Side-chain replacements in a minibinder against a TonB C-terminal domain

The target was a TonB C-terminal domain-containing protein from Bacteroidota.

Target sequence: MNIKNFTKVFLIFSIMLVSFNSFSQKKQILTEEEQVQEEVGKEIETAFKSEAFLKKMSKKFPTIKGYVVTDISVVQNGKIATFFKVDSDIKDNDFFEFLSDYLLNYKFNFKLPKQQKYKIRQTIEI

Starting minibinder sequence: EKKVVYLELEEKTEEEVAEYVFKRAENLRKKGYKNIRFIVNVKSDGKEKEYEIWFRDDDDDDYYDN

Here is the predicted structure of the unmutated complex.
């Protein structure tokens, strides 16, 4: 085996590995409102059914149950810029402080075109 | 820093409340507030309804530095 050839193959292989890391993990850009509404609904439902969320709820708010009707503004970086509590049968201020922080720090698995925003109504069961 | 605004309104629909609050929030953002919460009580037809709206600065953007 020629050491010069092995060194060249190793160098090329290393360059390809770096390139693969550079190309991975891009989020999809959603361009249609119906796609965004569907994906938001899916991700919100998954988040509020997650073990991590339910564990925190059982520790901090073990008796909180009810509904929350909200309008959220989803912006181009896949974040929520506005949380509008439209209606709820829950009356706990500390819970809504927690919920607002949770949603306003949530990051969706998609992005929007530049300068695109969507207002999306969700009903969340707690 | 966080800014909390309390409003007492009469005979406003949900859409009218949102429009009014969004205008007020824009002015507060221009004054440098990055986190704004509105607590709005609306009296209509002898009923009261409370709305809450949180605004957070969205200048954390991977898209804008191109």
């Amino acid at each position: 085996m020629n050491i010069k050839n092995f060194t060249k193959v190793f160098l090329i292989f290393s360059i390809m590995l770096v390139s693969f890391n550079s190309f991975s993990q891009k989020k999809q850009i959603l361009t249609e409102e119906e796609q965004v509404q569907e994906e938001v609904g899916k991700e919100i439902e998954t988040a509020f059914k997650s073990e991590a969320f339910l564990k925190k709820m059982s520790k901090k708010f073990p008796t909180i149950k009810g509904y929350v009707v909200t309008d959220i503004s989803v912006v181009q970086n896949g974040k929520i810029a506005t949380f509008f509590k439209v209606d709820s049968d829950i009356k706990d201020n500390d819970f809504f402080e927690f919920l607002s922080d949770y949603l306003l720090n949530y990051k969706f698995n998609f992005k929007l075109p530049k300068q695109q925003k969507y207002k999306i109504r969700q009903t969340i069961e707690i | 820093e966080k800014k909390v605004v309390y409003l007492e309104l009469e005979e406003k629909t949900e859409e009218e409340v949102a429009e009014y609050v969004f205008k007020r929030a824009e002015n507060l953002r221009k004054k440098g507030y990055k986190n704004i919460r509105f607590i709005v009580n609306v009296k209509s037809d002898g009923k009261e309804k409370e709305y809450e709206i949180w605004f957070r600065d969205d200048d954390d953007d991977d898209y804008y530095d191109n």

All structures and binding outcomes described here came from computational prediction, and none was measured.

The first variant put aspartate in place of the binder's Glu8, glutamine in place of Ser44 and tyrosine in place of Trp54. Only Trp54, on the third strand, had steady target contacts: it paired its backbone with Phe83, packed against Phe83, Phe96 and Ser100, and hydrogen-bonded to Ser100. The variant was predicted to bind worse than the starting design. It had no reliable pose, so the cause was unclear.

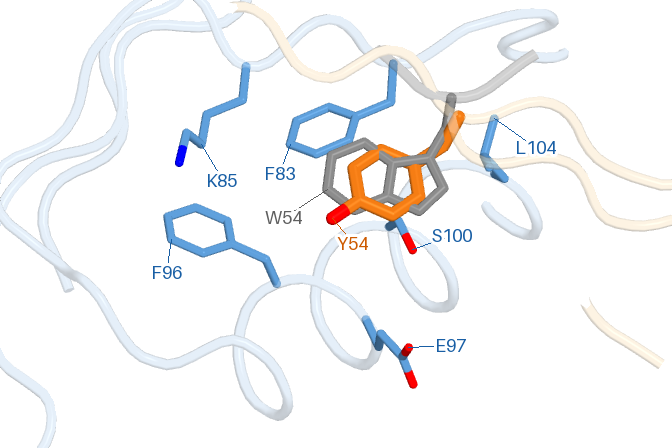
Tyrosine (orange) in place of Trp54 (gray), with target residues including Phe83, Phe96 and Ser100 in blue. Throughout, dashed lines are the polar contacts of just the one model drawn; only those that persist from model to model count as bonds in the text.

Next came lysine in place of Glu14, methionine in place of Lys49 and arginine in place of Glu52. The old residues formed salt bridges with the target's Arg121, Asp87 and Lys85, respectively. These replacements were predicted to weaken binding greatly, and the model could not place the binder with confidence. Positive charges facing Arg121 and Lys85 may have been repelled.

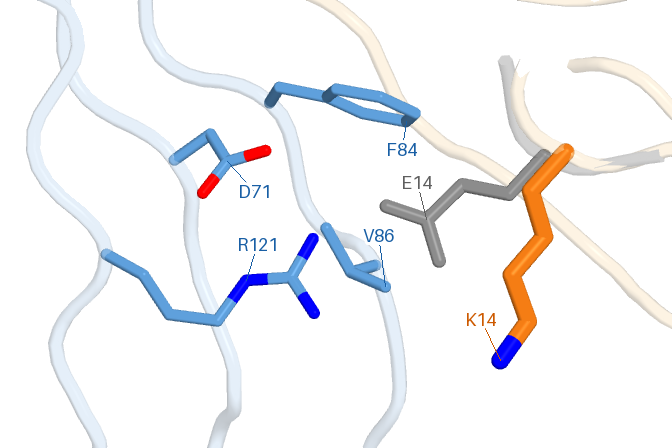
Lysine in place of Glu14, overlaid on the earlier pose near the target's Asp71, Phe84, Val86 and Arg121.

Another variant carried tyrosine in place of Lys49, which bonded to the target's Asp87 and the backbone of Val86, and leucine in place of Asp62, a loop residue that grazed the target's Lys107. Predicted binding was far worse, with no dependable pose. Losing the lysine's polar contacts was one possible cause.

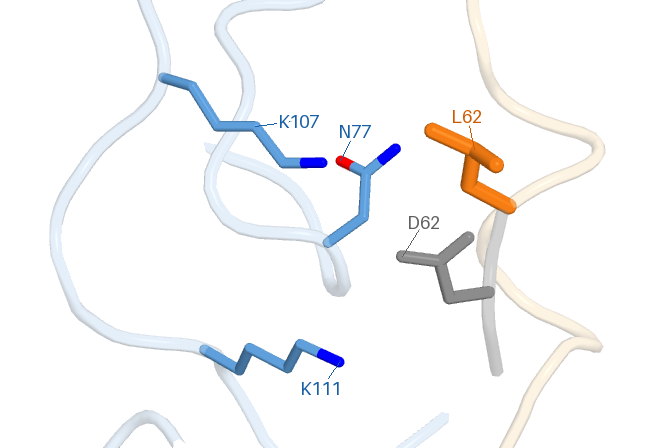
Leucine in place of Asp62, with the target's Asn77, Lys107 and Lys111.

The third strand then received threonine in place of Glu52, arginine in place of Trp54 and glycine in place of Phe55. On the target, the old residues touched Lys85, the Phe83 and Phe96 patch, and Thr82, respectively. This variant was predicted to bind much worse and found no convincing pose. Removing the aromatic rings probably cost nonpolar packing, and glycine may have loosened the strand.

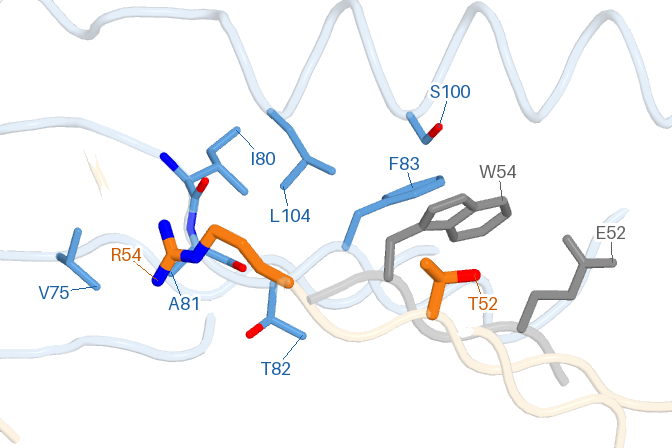
Arginine in place of Trp54 and threonine in place of Glu52, overlaid on the earlier pose near the target's Thr82, Phe83 and Ser100.

Valine in place of Ile53 shortened a third-strand side chain that rested on the target's Phe84. The replacement was predicted to strengthen binding, and this variant became the current lead. Val53 still packed on Phe84, while the binder's Glu14 stopped doing so. Valine suits strands and may have fitted more easily, but the contacts did not explain the gain.

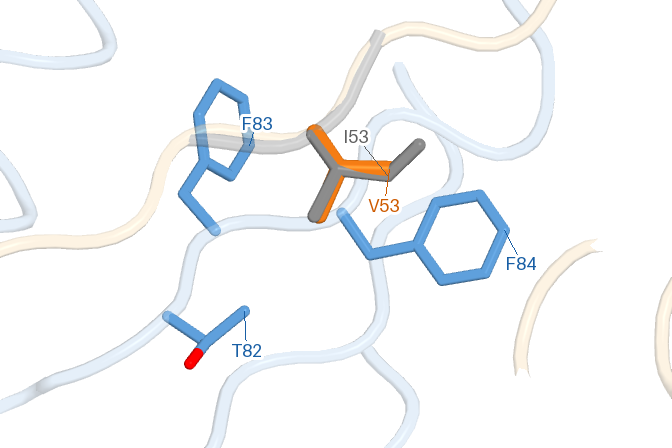
Valine in place of Ile53, beside the target's Thr82, Phe83 and Phe84.

In the binder's helix, glycine in place of Ala18 removed a methyl group that also lay against the target's Phe84. This was predicted to weaken binding. Gly18 hardly reached Phe84, and the binder's Phe22 lost its packing on Thr82. Alanine probably both filled a small space and steadied the helix.

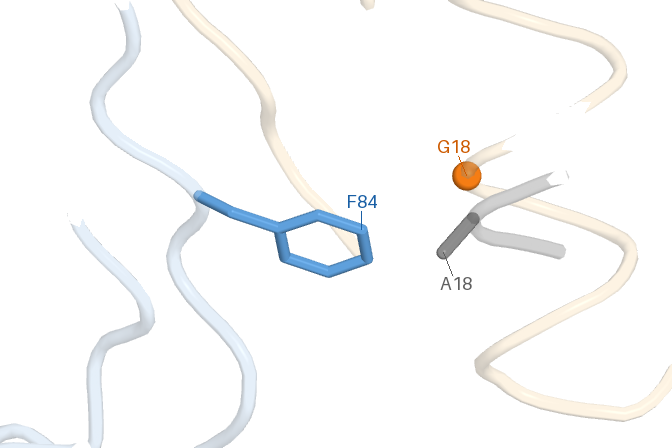
Glycine in place of Ala18, next to the target's Phe84.

Phenylalanine was then tried in place of Trp54, which in the current lead packed against the target's Phe83, Phe96, Ser100 and Leu104. The variant was predicted to bind worse. The smaller ring kept most of that packing but no longer reached Leu104 and could not hydrogen-bond to Ser100, losses that may have mattered in this sequence background.

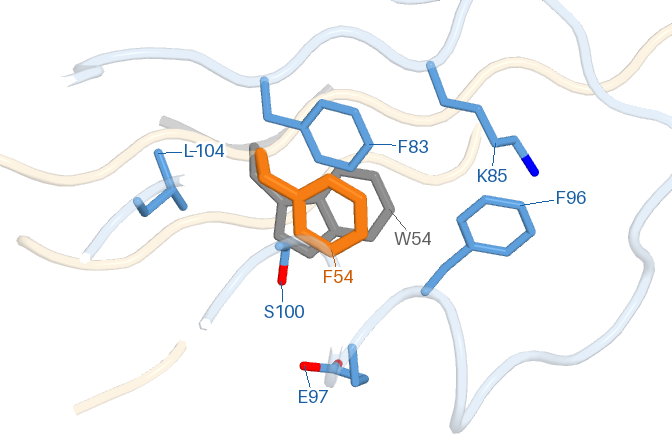
Phenylalanine in place of Trp54, among the target's Phe83, Phe96, Ser100 and Leu104.

Methionine in place of Glu52 removed the charge from a residue that packed and formed a salt bridge with the target's Lys85. Predicted binding was about the same, and the current lead stayed. Met52 kept the backbone pairing and packed on both Lys85 and Phe96, while the binder's Glu50 took over the salt bridge. These gains may have balanced losses elsewhere, including the salt bridge from Lys49 to the target's Asp87.

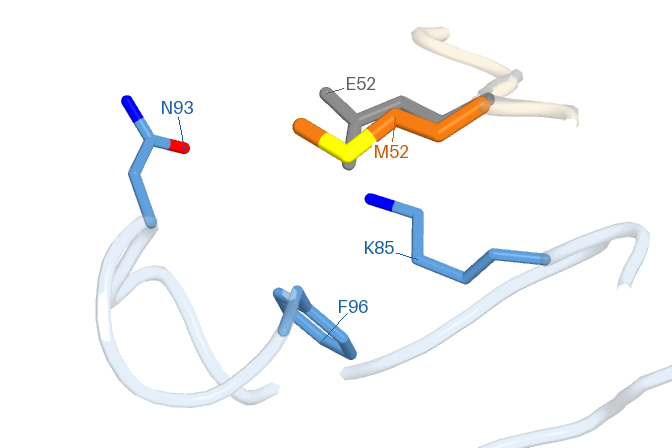
Methionine in place of Glu52, with the target's Lys85, Asn93 and Phe96.

The helix next received arginine in place of Glu14 and arginine in place of Phe22. Glu14 touched the target's Val86 and Arg121, and Phe22 lay on Thr82. A large weakening of binding was predicted, with no trustworthy pose. As with lysine earlier, a positive residue at position 14 may have been repelled by Arg121, although neither was tested alone.

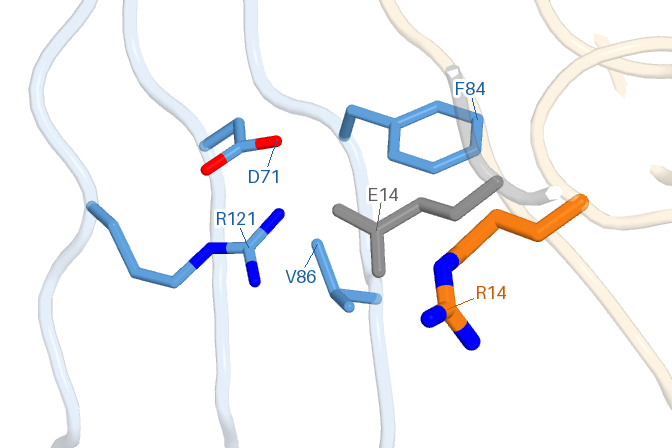
Arginine in place of Glu14, near the target's Asp71, Phe84, Val86 and Arg121.

Methionine in place of Glu52, the partner of the target's Lys85, returned together with alanine in place of Arg56. That loop arginine made a salt bridge with the target's Asp101, packed on Leu104 and hydrogen-bonded to Asn105. The pair was predicted to strengthen binding and was carried into the current lead. Met52 again reached Phe96, while Ala56 kept the backbone bond to Ala81 and packed against it. Since methionine alone had changed little, the gain probably came from alanine or the combination, perhaps because a short side chain settled more easily at the strand's end.

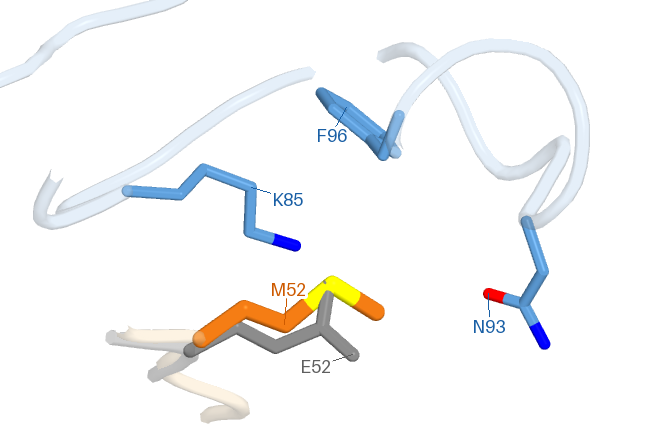
Methionine in place of Glu52, shown with the target's Lys85, Asn93 and Phe96.

Tryptophan in place of Tyr63 enlarged a loop residue that, in the current lead, leaned on the target's Lys117. Binding was predicted to be essentially unchanged, and the replacement was not kept. Trp63 made no steady contact, suggesting that the tyrosine's packing had contributed little.

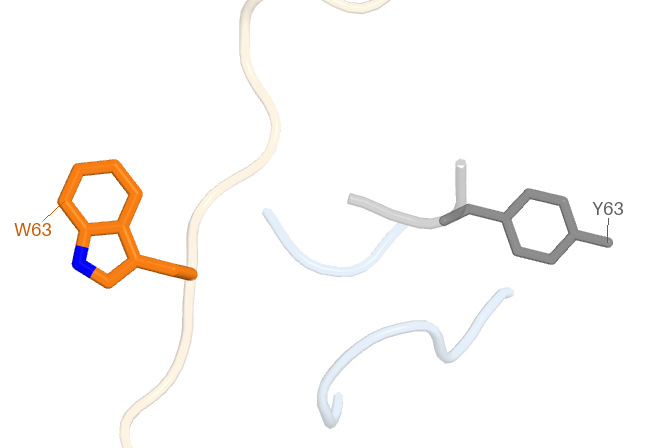
Tryptophan in place of Tyr63, with the old binder overlaid on the new pose and no target residue near enough to draw.

The following variant combined valine in place of Leu7, leucine in place of Ile36 and phenylalanine in place of Trp54. The first two positions, on the first and second strands, had no steady target contact, whereas Trp54 lay against the target's Phe83, Phe96 and Ser100. It was predicted to bind better and became the current lead. Phe54 packed on Phe83 and Ser100, Glu14 regained the target's Phe84, and Lys49 regained its bond to the Val86 backbone. Phenylalanine alone had been unfavorable in an earlier lead, so its effect probably depended on context. The other replacements may have adjusted the binder's own packing, but none could be credited separately.

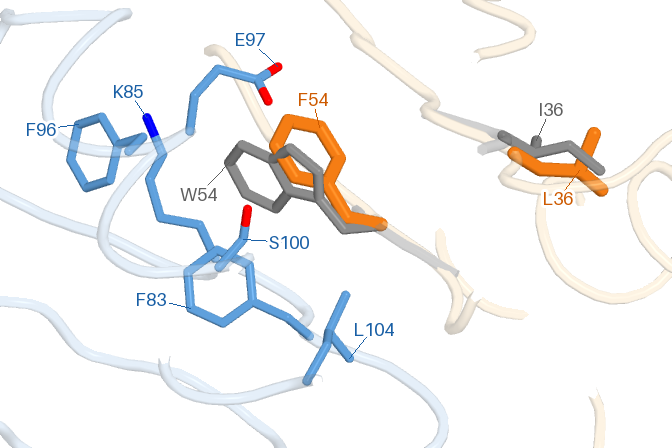
Phenylalanine in place of Trp54 and leucine in place of Ile36, with the target's Phe83, Phe96 and Ser100.

Isoleucine in place of Ala18 came with aspartate in place of Tyr51. Both old residues packed on the target's Phe84, and Tyr51 also covered Val86. The variant was predicted to bind far worse. Ile18 made no steady contact, Asp51 only brushed Lys85, and the binder's Glu14 left Val86 and Arg121. A charge probably suited this nonpolar patch poorly, and isoleucine may have been too bulky.

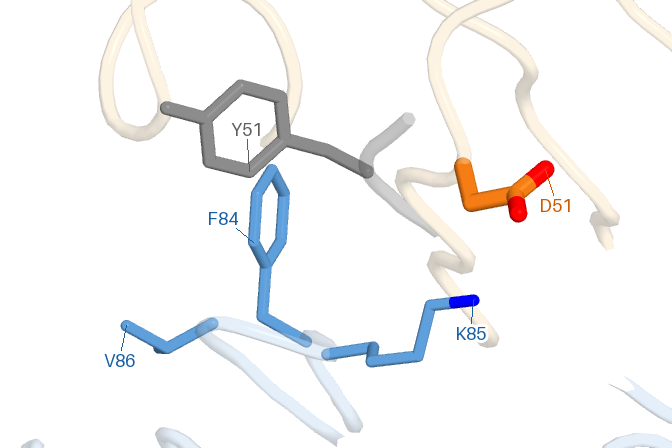
Aspartate in place of Tyr51, beside the target's Phe84, Lys85 and Val86.

The next replacements were alanine in place of Val17, aspartate in place of Met52 and threonine in place of Val53. Val17 had no steady target contact, Met52 packed on Lys85 and Phe96, and Val53 on Phe84. Together they were predicted to weaken binding sharply. Thr53 still touched Phe84, but Asp52 missed Phe96 and made no salt bridge with Lys85, and Glu50 lost its own. Short polar side chains probably covered this surface less well.

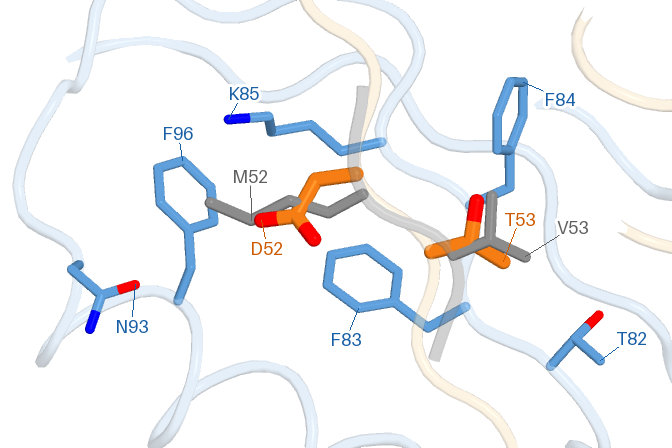
Aspartate in place of Met52 and threonine in place of Val53, with the target's Phe84, Lys85 and Phe96.

Tryptophan in place of Tyr63 was tried again, now that the tyrosine packed on the target's Gln76 and Lys114. The variant was predicted to bind about as well as the current lead and was not adopted. Trp63 only skimmed Gln76, again suggesting that this loop's contacts mattered little.

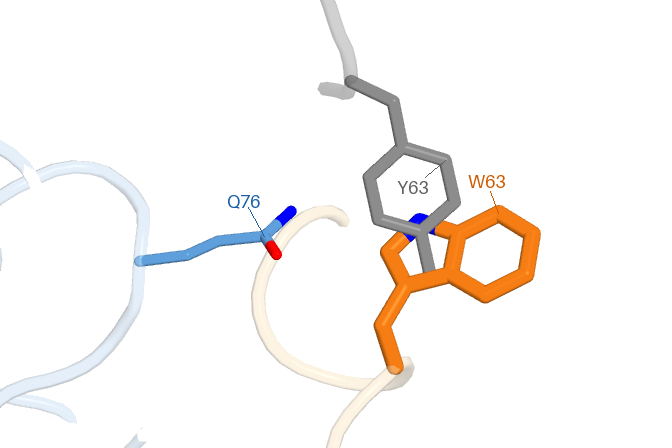
Tryptophan in place of Tyr63 near the target's Gln76, with the old binder overlaid on the new pose.

A further variant had aspartate in place of Glu50, serine in place of Tyr51 and methionine in place of Tyr63. On the target, Glu50 paired with Lys85, Tyr51 covered Phe84 and Val86, and Tyr63 touched Gln76 and Lys114. Much weaker binding was predicted. Asp50 and Ser51 made only glancing contacts, Met63 moved to Val75, and Glu14 again left Val86 and Arg121. That shift accompanied both replacements of Tyr51, hinting that its ring helped hold the binder in position.

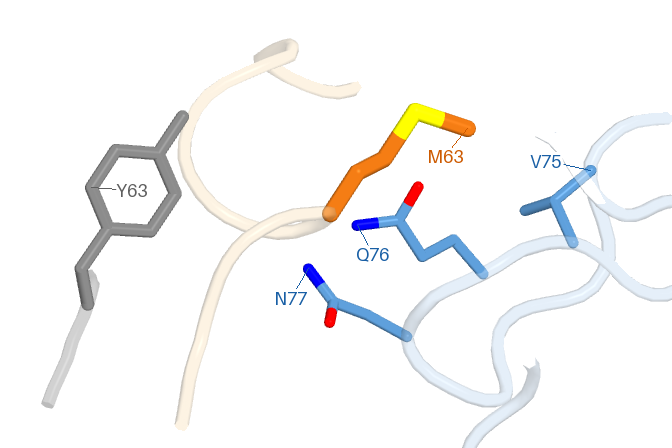
Methionine in place of Tyr63 near the target's Val75, Gln76 and Asn77, with the old binder overlaid on the new pose.

Lysine in place of Arg37 was combined with glutamate in place of Asp60 and glutamine in place of Tyr63. Arg37, on the second strand, formed a salt bridge with the target's Asp101, Asp60 hydrogen-bonded to Asn77, and Tyr63 lay on Gln76 and Lys114. Predicted binding hardly moved, so the current lead remained. Lys37 bonded to Asn93 and Glu97, Glu60 paired with Lys79, and Gln63 grazed Asn77, apparently trading one set of contacts for a comparable one.

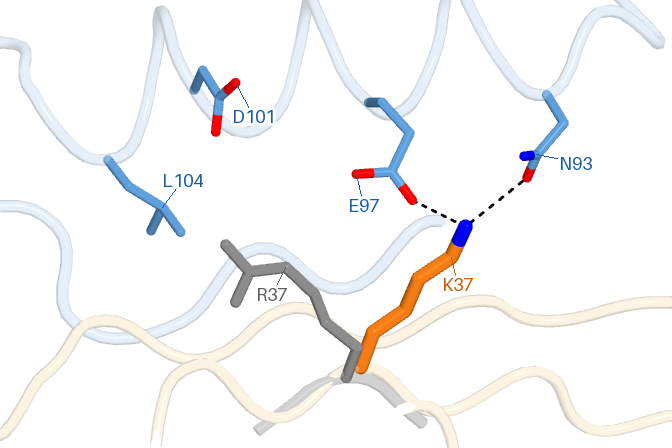
Lysine in place of Arg37, with the target's Asn93, Glu97, Asp101 and Leu104.

Glutamine in place of Arg37, again with glutamate in place of Asp60, changed the partners of the target's Asp101 and Asn77. This variant was predicted to bind similarly and was not carried forward. The pose shifted, Gln37 scarcely touched Glu97, and Glu60 had no steady contact. Neither original bond therefore seemed essential.

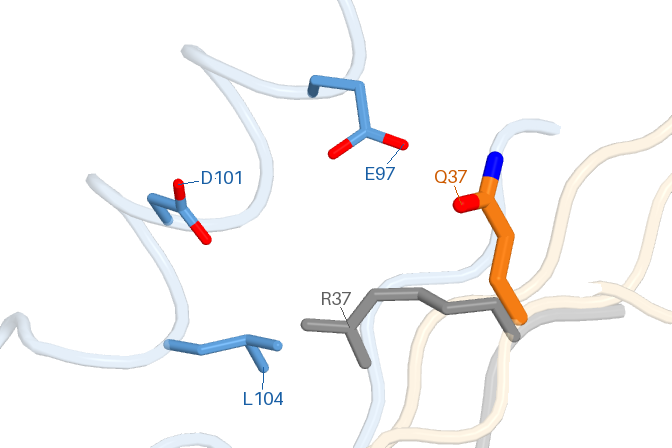
Glutamine in place of Arg37, with the target's Glu97, Asp101 and Leu104.

Proline in place of Val17, a helix residue without steady target contact, was paired with arginine in place of Glu50, the salt-bridge partner of the target's Lys85. The variant was predicted to bind far worse, and no reliable pose emerged. Proline could have disrupted the helix, and arginine could have been repelled by Lys85.

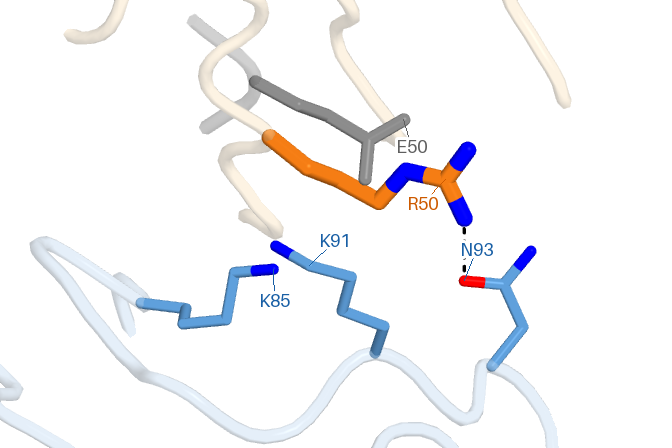
Arginine in place of Glu50, near the target's Lys85, Lys91 and Asn93.

The best design overall was the current lead, carrying Val7, Leu36, Met52, Val53, Phe54 and Ala56. It was predicted to bind far better than the starting design, with a confidently modelled interface.

Final sequence: EKKVVYVELEEKTEEEVAEYVFKRAENLRKKGYKNLRFIVNVKSDGKEKEYMVFFADDDDDDYYDN

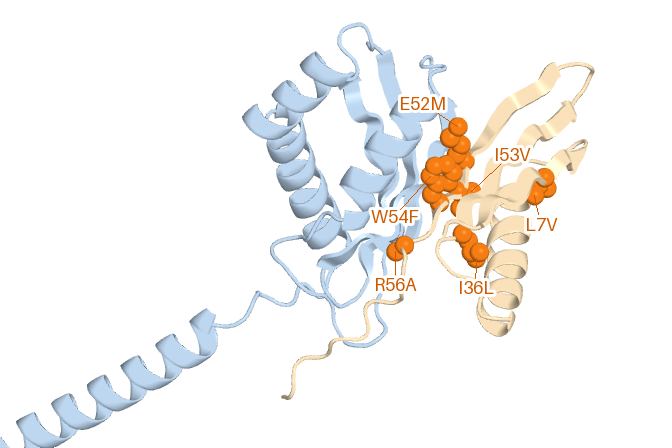
The final complex, with the target in pale blue, the binder in pale orange and the side chains that differ from the start as orange spheres.

The predictions favored a binder strand paired with the target's backbone at Ala81, Phe83 and Lys85, through binder positions 56, 54 and 52. On one face, they favored covering the target's Phe84 and Val86 with Tyr51, aided by small nonpolar residues at 18 and 53, with Phe22 and Phe55 against Thr82. On the other, they favored an aromatic ring at 54 against Phe83, with the better size depending on context, and methionine at 52 reaching Phe96 when combined with alanine at 56.

Around this core, the favored designs kept Glu14 facing the target's Arg121, Glu50 facing Lys85 and Lys49 near Val86 and Asp87, while positions 37, 60 and 63 tolerated changes. The predictions argued against glycine at 18. From combined replacements, and so less certainly, they also argued against positive charges facing Arg121 or Lys85, short polar residues at 51 to 53, and glycine or proline within the binder's pairing strand or helix.